Binding this DUF2513 domain-containing protein from Campylobacterales means handling two kinds of chemistry at once. Much of the site is polar loop, rich in charged side chains that are comfortable in water, while the strands alongside offer hydrophobic groups. A binder has to repay the cost of displacing that water. All structures and binding effects here are computed estimates that would take experiments to confirm.

Target sequence: MKRDLELIRNIMIYLEENLQPSKEINSTDLPFYNENDENYQLMSEHLKLIIENGYIEVIKTPIKGFTLFSITRITTKGYDFLDALRNEKVWNQVKEKTLSVGGFTLSLLVDLGKEYIKNELFKI

The starting design, an 82-residue minibinder that meets the target with two helices: SIVDELAQRALRSSLRRLKKLRDEAKRQKREVAEANGGITPEQYQALYDESSAARNAVTQSFIADLRALEVLEARLKAASGQ

This is the structural model for those sequences.
């Protein structure tokens, strides 16, 4: 499975927009799968990548061949991701640079986004 | 196994129902915006909360079905192991 960076970013943006204090979002509530099981599994694998990078905290409920992820919060690292990569212009610049050099870790994408923002702030 | 088949059916059925609820909520937001020349944050939140509650109910029913299937599977194993 190739990583879909757009999906990862879109999941994070959705969570920032919709996650409320003291509330959870179930993985089954996310709008990133259609009506077939295969697309849910694909989304679920990208959610695991987000979890492994430490961007969100979840409660896992494994039940008979299915795992429900109940998303409880965005971490400090998750907000760092969003602060760096939420902006479409920054995102397009980061994607362009990573395509020219090959694939990078998500943490490197965040660092590139932070660097681009810093340069834009001092451009004036 | 029959338990595995029932679990797969429950998952597919739940995913289908969840998609319908999301599509309905999207349509309702569009209808409110068209009828009123826009949608206020309060109207948006009310439609989101209603749809979220309905989707949560589907998810909880699905979880209950899967837990019932786990119990059935355990009982079947116990009976065959006597």
């Amino acid at each position: 499975m190739k990583r879909d960076l757009e999906l990862i970013r879109n999941i994070m943006i959705y969570l920032e927009e919709n996650l409320q204090p003291s509330k959870e979002i179930n993985s089954t509530d996310l709008p990133f799968y259609n009506e077939n099981d295969e697309n849910y599994q694909l989304m679920s694998e990208h959610l695991k990548l987000i979890i492994e990078n430490g961007y969100i905290e979840v409660i896992k409920t494994p039940i008979k061949g299915f795992t429900l992820f109940s998303i409880t919060r965005i971490t400090t690292k998750g907000y760092d991701f969003l602060d760096a990569l939420r902006n479409e212009k920054v995102w397009n610049q980061v994607k362009e640079k990573t395509l020219s050099v090959g694939g990078f870790t998500l943490s490197l994408l965040v660092d590139l986004g932070k660097e681009y923002i810093k340069n834009e702030l001092f451009k004036i | 196994s029959i338990v595995d088949e029932l679990a797969q059916r429950a998952l597919r059925s739940s995913l289908r129902r969840l998609k319908k609820l999301r599509d309905e909520a999207k349509r309702q937001k569009r209808e409110v915006a068209e009828a009123n020349g826009g949608i206020t944050p309060e109207q948006y939140q009310a439609l989101y909360d209603e749809s979220s509650a309905a989707r949560n109910a589907v998810t909880q029913s699905f979880i209950a079905d899967l837990r019932a299937l786990e119990v059935l599977e355990a009982r079947l194993k116990a009976a065959s192991g006597q």

Every replacement is made in the binder, and each design is compared with its parent, the best design so far.

## Design 1: Arg22→Ser

In the binder's first helix, Arg22 hydrogen-bonds to the target's Tyr33. With serine there, the binder is predicted to underperform the parent, and no reliable pose emerges. Serine is probably too short to reach that loop, so arginine stays.

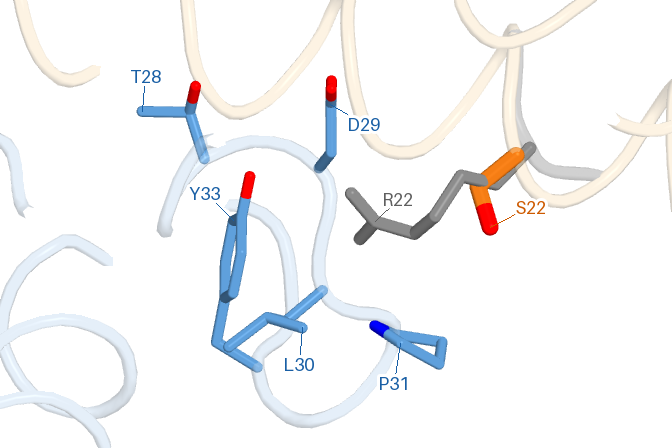
Arg22→Ser near the target's Thr28, Asp29, Pro31 and Tyr33, with the old side chain gray, the new one orange and target residues blue. Each close-up shows one of several predicted models, with close polar atoms joined by dashes; the description keeps to bonds found in a majority of the models.

## Design 2: Arg55→Ser/Asn56→Thr

On the second helix, Arg55 forms a salt bridge with the target's Asp29, while Asn56 grazes its Asn26. The replacements seem to help predicted binding, and this design becomes the parent.

The salt bridge disappears, both new residues make only glancing contact, and binder Ile63 picks up the target's Phe66. These contacts do not readily explain the gain, and neither replacement can take sole credit.

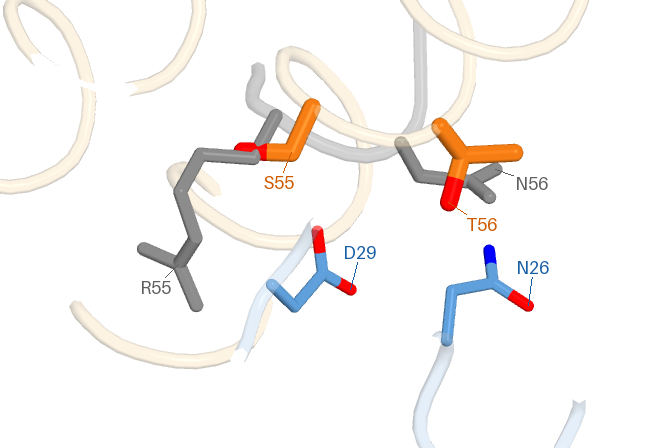
Arg55→Ser/Asn56→Thr beside the target's Asn26 and Asp29.

## Design 3: Ser52→Trp

Ser52, also on the second helix, only brushes the target's Asp29. The tryptophan variant gains a great deal of predicted affinity and is carried forward.

Trp52 lies against the target's Lys23 and hydrogen-bonds to its Glu24 backbone. Binder Arg22 also trades its backbone bonds to target Thr28 and Tyr33 for one to Asp29. Indole probably suits this loop because its broad face can cover lysine's hydrocarbon stem while its NH supplies a polar partner.

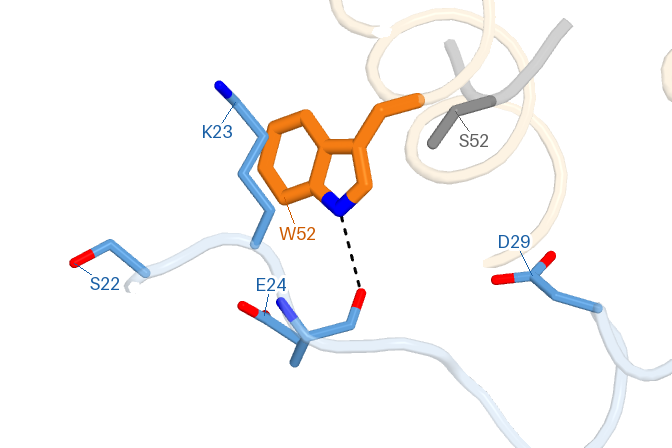
Ser52→Trp with the target's Ser22, Lys23, Glu24 and Asp29.

## Design 4: Leu11→Val/Tyr48→Leu

Leu11, on the first helix, rests on the target's Phe66. Tyr48, on the second, hydrogen-bonds to the target's Asn18 backbone and leans on its Gln20 and Lys23. This variant shows a predicted loss of affinity and is set aside.

Val11 still reaches Phe66, but Leu48 merely skims Asn18. Losing tyrosine's ring and hydroxyl is the likelier cause, though valine may contribute.

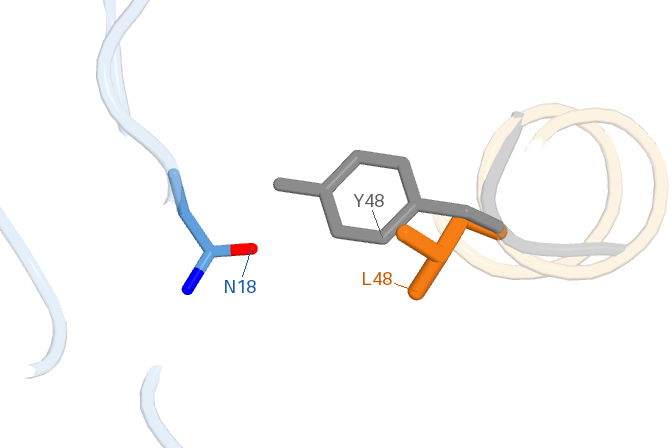
Tyr48→Leu near the target's Asn18, with the old binder laid onto the new pose.

## Design 5: Val3→Gln/Glu73→Leu

Val3 and Glu73 sit on different helices, yet both touch the target's Lys64, the glutamate through a salt bridge. Predicted binding deteriorates sharply, leaving no dependable pose, and the parent stands. Leucine cannot pair with lysine's charge and glutamine is less suited to its nonpolar stem, so either could be responsible.

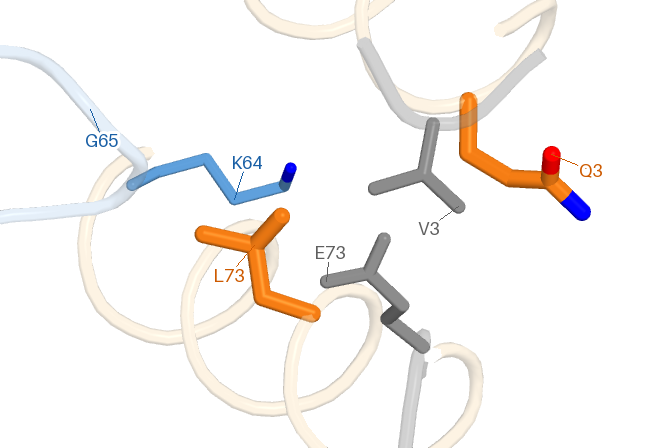
Val3→Gln/Glu73→Leu near the target's Lys64 and Gly65, with the variant laid onto the parent's pose.

## Design 6: Leu11→Phe/Ser55→Arg

Leu11 contacts the target's Phe66, and Ser55 hardly reaches its Asp29. The computed result is an improvement on the parent, and both replacements are kept.

Phe11 spans the target's Asp37, Tyr40 and Phe66, plausibly filling an aromatic patch more fully than leucine. Arg55 restores its salt bridge to Asp29, and binder Arg22 forms one too. Binder Gln8 gains a hydrogen bond to target Asp37, while binder Thr59 lets go of target Thr28 and Leu68. Either replacement, or both, may account for the gain.

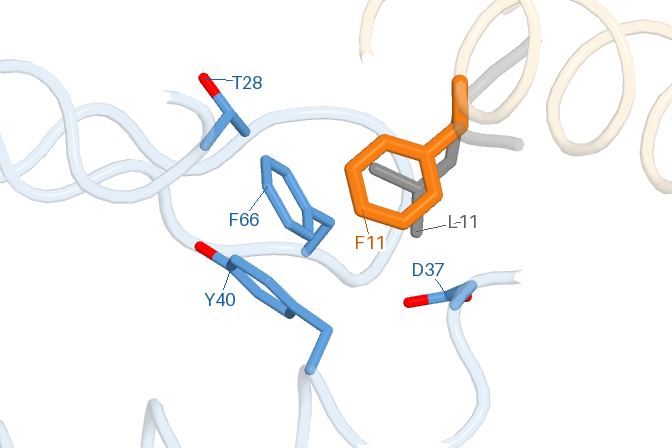
Leu11→Phe among the target's Thr28, Asp37, Tyr40 and Phe66.

## Design 7: Tyr48→Ile

Tyr48 still bonds to the target's Asn18 backbone and lies along its Gln20 and Lys23. With isoleucine in its place, the binder is expected to fall behind the parent, so tyrosine remains.

Ile48 makes only faint contact with Gln20. This lone replacement echoes the leucine design and suggests that hydrophobicity cannot substitute for tyrosine's reach and hydroxyl.

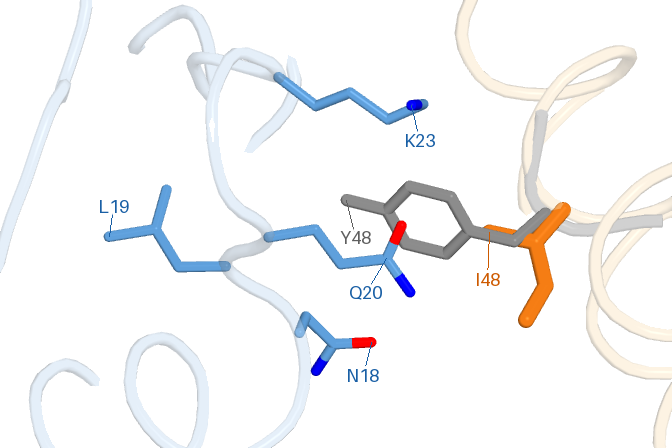
Tyr48→Ile with the target's Asn18, Leu19, Gln20 and Lys23.

## Design 8: Ile63→Pro

The binder's Ile63 nestles against the target's own Ile63 and Leu68. Proline seems to hurt predicted binding badly, with no trustworthy pose, and is dropped. Lacking a backbone NH, it probably disrupts the second helix as well as shrinking a hydrophobic contact.

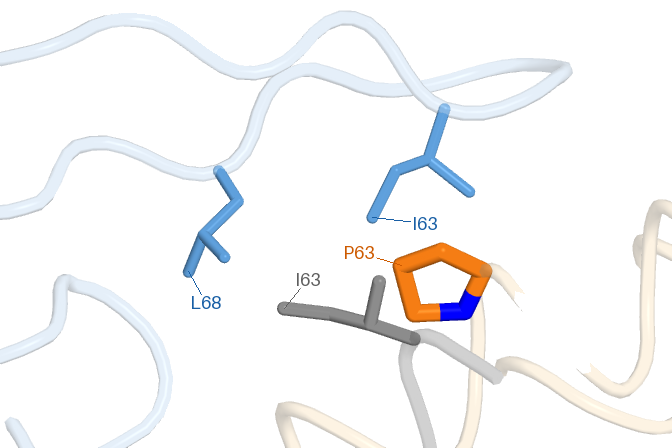
Binder Ile63→Pro facing the target's Ile63 and Leu68.

## Design 9: Trp52→Gln/Phe62→Gln

Trp52 engages the target's Lys23 and Glu24, whereas Phe62, further along the second helix, lightly touches its Thr28 and Phe66. The variant loses much of its predicted affinity, cannot be placed reliably and is discarded. Glutamine lacks the indole's broad face, but removing Phe62 might also weaken packing between the binder's helices.

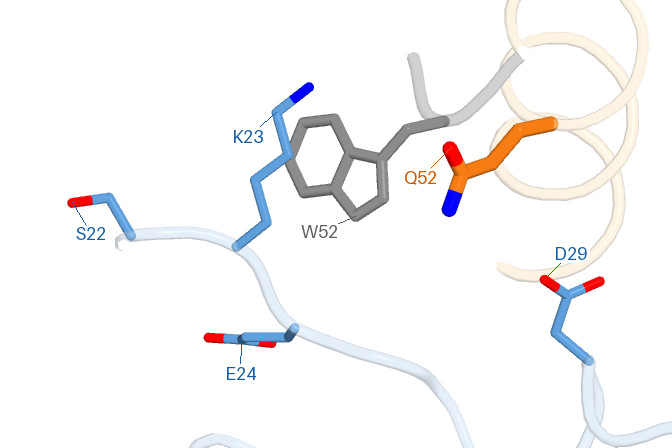
Trp52→Gln near the target's Ser22, Lys23, Glu24 and Asp29.

## Design 10: Trp52→Met/Glu73→Tyr

Trp52 holds the target's Lys23 and Glu24, and Glu73 pairs with its Lys64. The prediction is a large affinity loss without a settled pose, so the parent is retained. Methionine has no side-chain NH and tyrosine no negative charge, which probably weakens both ends of the interface.

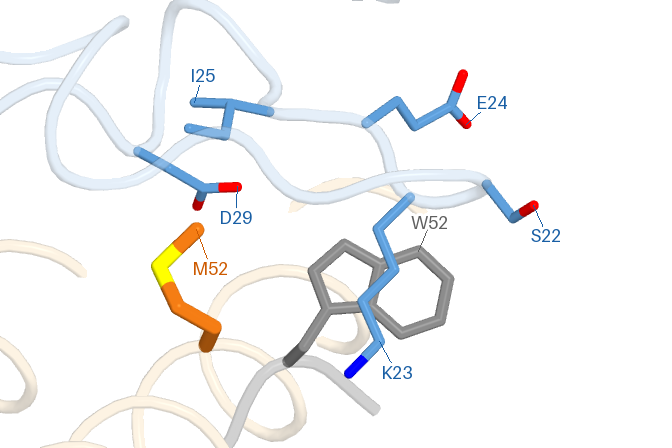
Trp52→Met near the target's Lys23, Glu24, Ile25 and Asp29.

## Design 11: Ala7→Val/Gln8→Ser

Early in the first helix, Ala7 grazes the target's Lys64 and Gln8 hydrogen-bonds to its Asp37. Predicted binding holds steady, and the parent stays.

Val7 now packs against Lys64, and Ser8 keeps the bond to Asp37. These positions seem tolerant, although opposing effects could be cancelling.

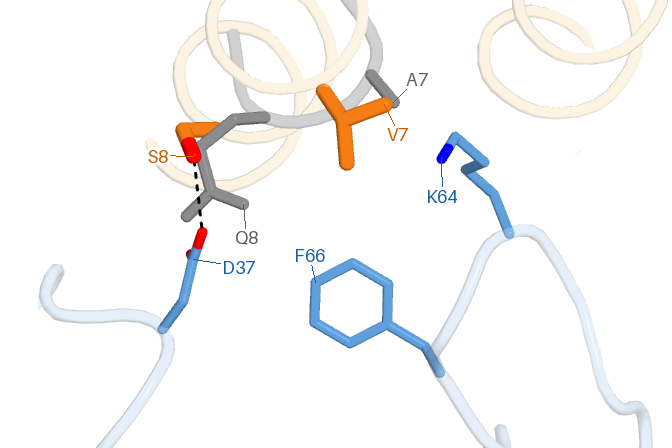
Ala7→Val/Gln8→Ser with the target's Asp37, Lys64 and Phe66.

## Design 12: Asp49→Lys/Arg67→Gly

On the second helix, Asp49 forms a salt bridge with the target's Lys23, and Arg67 hydrogen-bonds to its Pro62 backbone. The computed outcome is a severe regression with no convincing pose, and neither replacement is kept. Lys49 would face a like charge, while glycine removes a bonding side chain and tends to loosen helices. Either could do the damage.

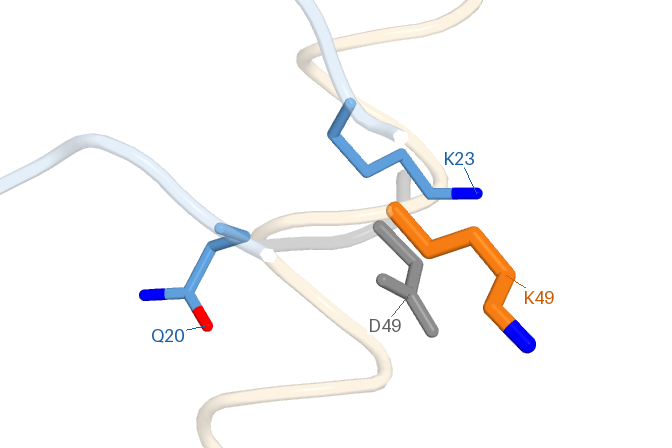
Asp49→Lys near the target's Gln20 and Lys23.

## Design 13: Asp4→Tyr/Trp52→His

Asp4, near the binder's N-terminus, pairs with the target's Lys64, while Trp52 meets its Lys23 and Glu24. With both replaced, the binder is predicted to trail the parent, which stays in place.

Tyr4 finds no lasting contact, but His52 preserves the packing and the backbone bond. A ring bearing an NH may partly stand in for tryptophan, and the cost could come from its smaller size or the missing salt bridge.

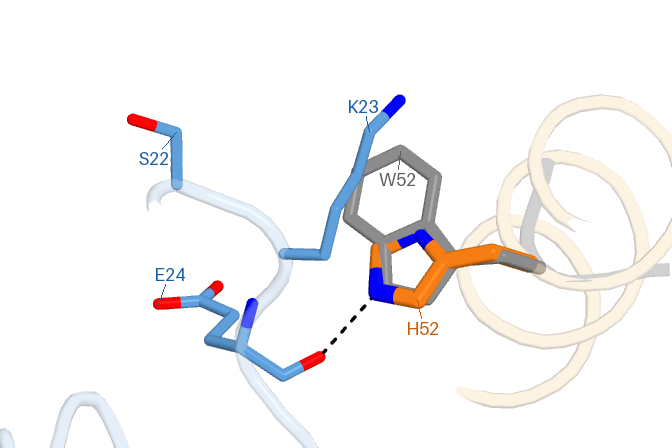
Trp52→His beside the target's Ser22, Lys23 and Glu24.

## Design 14: Leu18→Ala/Gln45→Arg

Leu18, on the first helix, covers the target's Thr28 and Asp29, and Gln45, on the second, hydrogen-bonds to its Gln20. The pair seems to harm predicted binding and is not adopted.

Ala18 retains only Thr28, Arg45 scarcely meets Gln20, and the binder shifts position. Leucine's bulk and glutamine's bond may both help seat the helices.

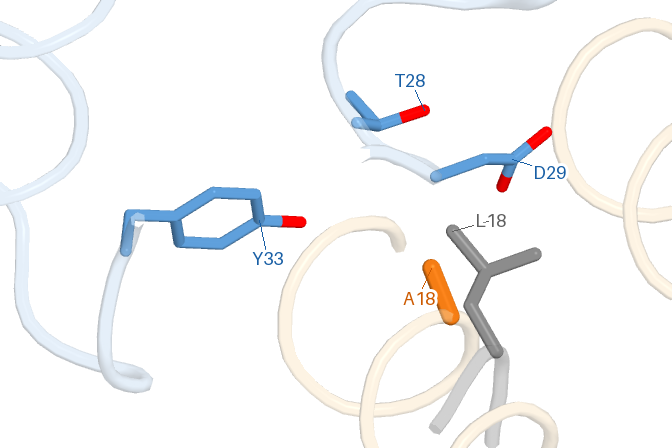
Leu18→Ala near the target's Thr28, Asp29 and Tyr33.

## Design 15: Arg55→Tyr/Thr59→Ile

Arg55 pairs with the target's Asp29, and Thr59, a helical turn away, rests on its Asn26. The variant loses predicted affinity heavily, yields no credible pose and is rejected. Since an earlier parent managed with Ser55, the lost charge is unlikely to be the whole story. Bulky, less polar groups may fit this loop poorly.

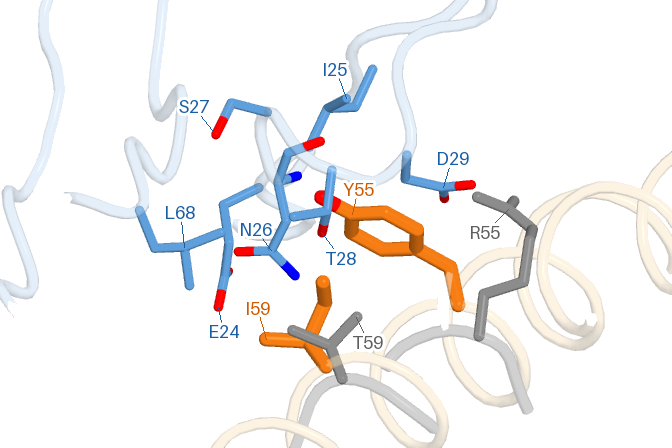
Arg55→Tyr/Thr59→Ile near the target's Asn26, Thr28, Asp29 and Leu68, with the variant laid onto the parent's pose.

## Design 16: Arg16→Glu/Trp52→Gln

Arg16, on the first helix, lies against the target's Glu35, and Trp52 against its Lys23 and Glu24. The prediction is a steep drop in affinity, so the parent is unchanged.

Glu16 hardly contacts Glu35, perhaps through charge repulsion. Gln52 gives up both of tryptophan's partners and only skims target Asp29. Both changes plausibly contribute.

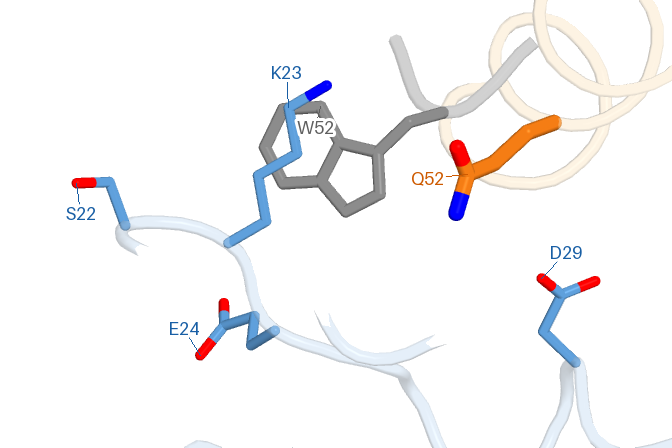
Trp52→Gln alongside the target's Ser22, Lys23, Glu24 and Asp29.

## Design 17: Arg16→Tyr/Leu18→Phe

Arg16 touches the target's Glu35, and Leu18 its Thr28 and Asp29. Predicted binding worsens greatly, and the parent is kept.

Tyr16 has no stable partner, while Phe18 keeps leucine's contacts. Losing a positive charge beside an acidic loop may matter, as may crowding by phenylalanine, but the contacts do not explain so large a drop.

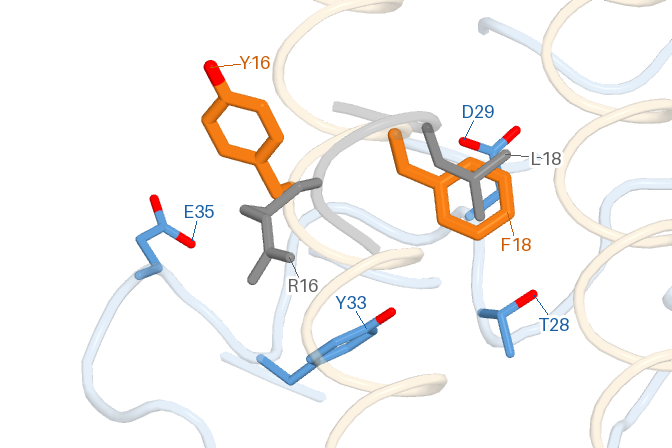
Arg16→Tyr/Leu18→Phe with the target's Thr28, Asp29, Tyr33 and Glu35.

## What this target wants

Design 6 is the best overall, with a confidently modelled interface and predicted binding far better than the start. It carries Leu11→Phe/Ser52→Trp/Asn56→Thr, with position 55 back to arginine.

Final sequence: SIVDELAQRAFRSSLRRLKKLRDEAKRQKREVAEANGGITPEQYQALYDESWAARTAVTQSFIADLRALEVLEARLKAASGQ

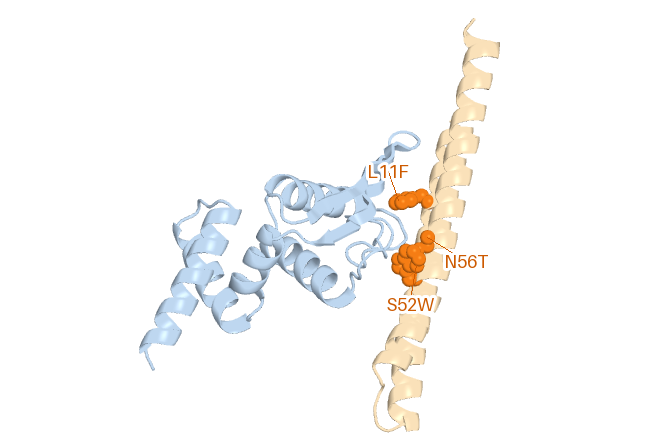
The final complex, with the target pale blue, the binder pale orange and side chains that differ from the start as orange spheres.

The predictions most clearly favor tryptophan at binder position 52 and tyrosine at 48, rings that can both cover the target's Lys23 and bond to nearby backbone. Single replacements also support a long arginine at 22 and a helix-compatible hydrophobe such as isoleucine at 63.

Evidence from paired replacements is less certain. It favors phenylalanine at binder position 11, by the target's Tyr40 and Phe66, and leucine at 18. It also favors matching charges: binder Asp4 and Glu73 at the target's Lys64, binder Asp49 at its Lys23, and binder Arg16 by its Glu35. Binder Arg55 pairs with target Asp29 but appears dispensable, and positions 7 and 8 allow some variation.

The predictions argue against proline or glycine in the second helix, like charges facing each other, and trading the rings at 48 and 52 for smaller or purely aliphatic side chains.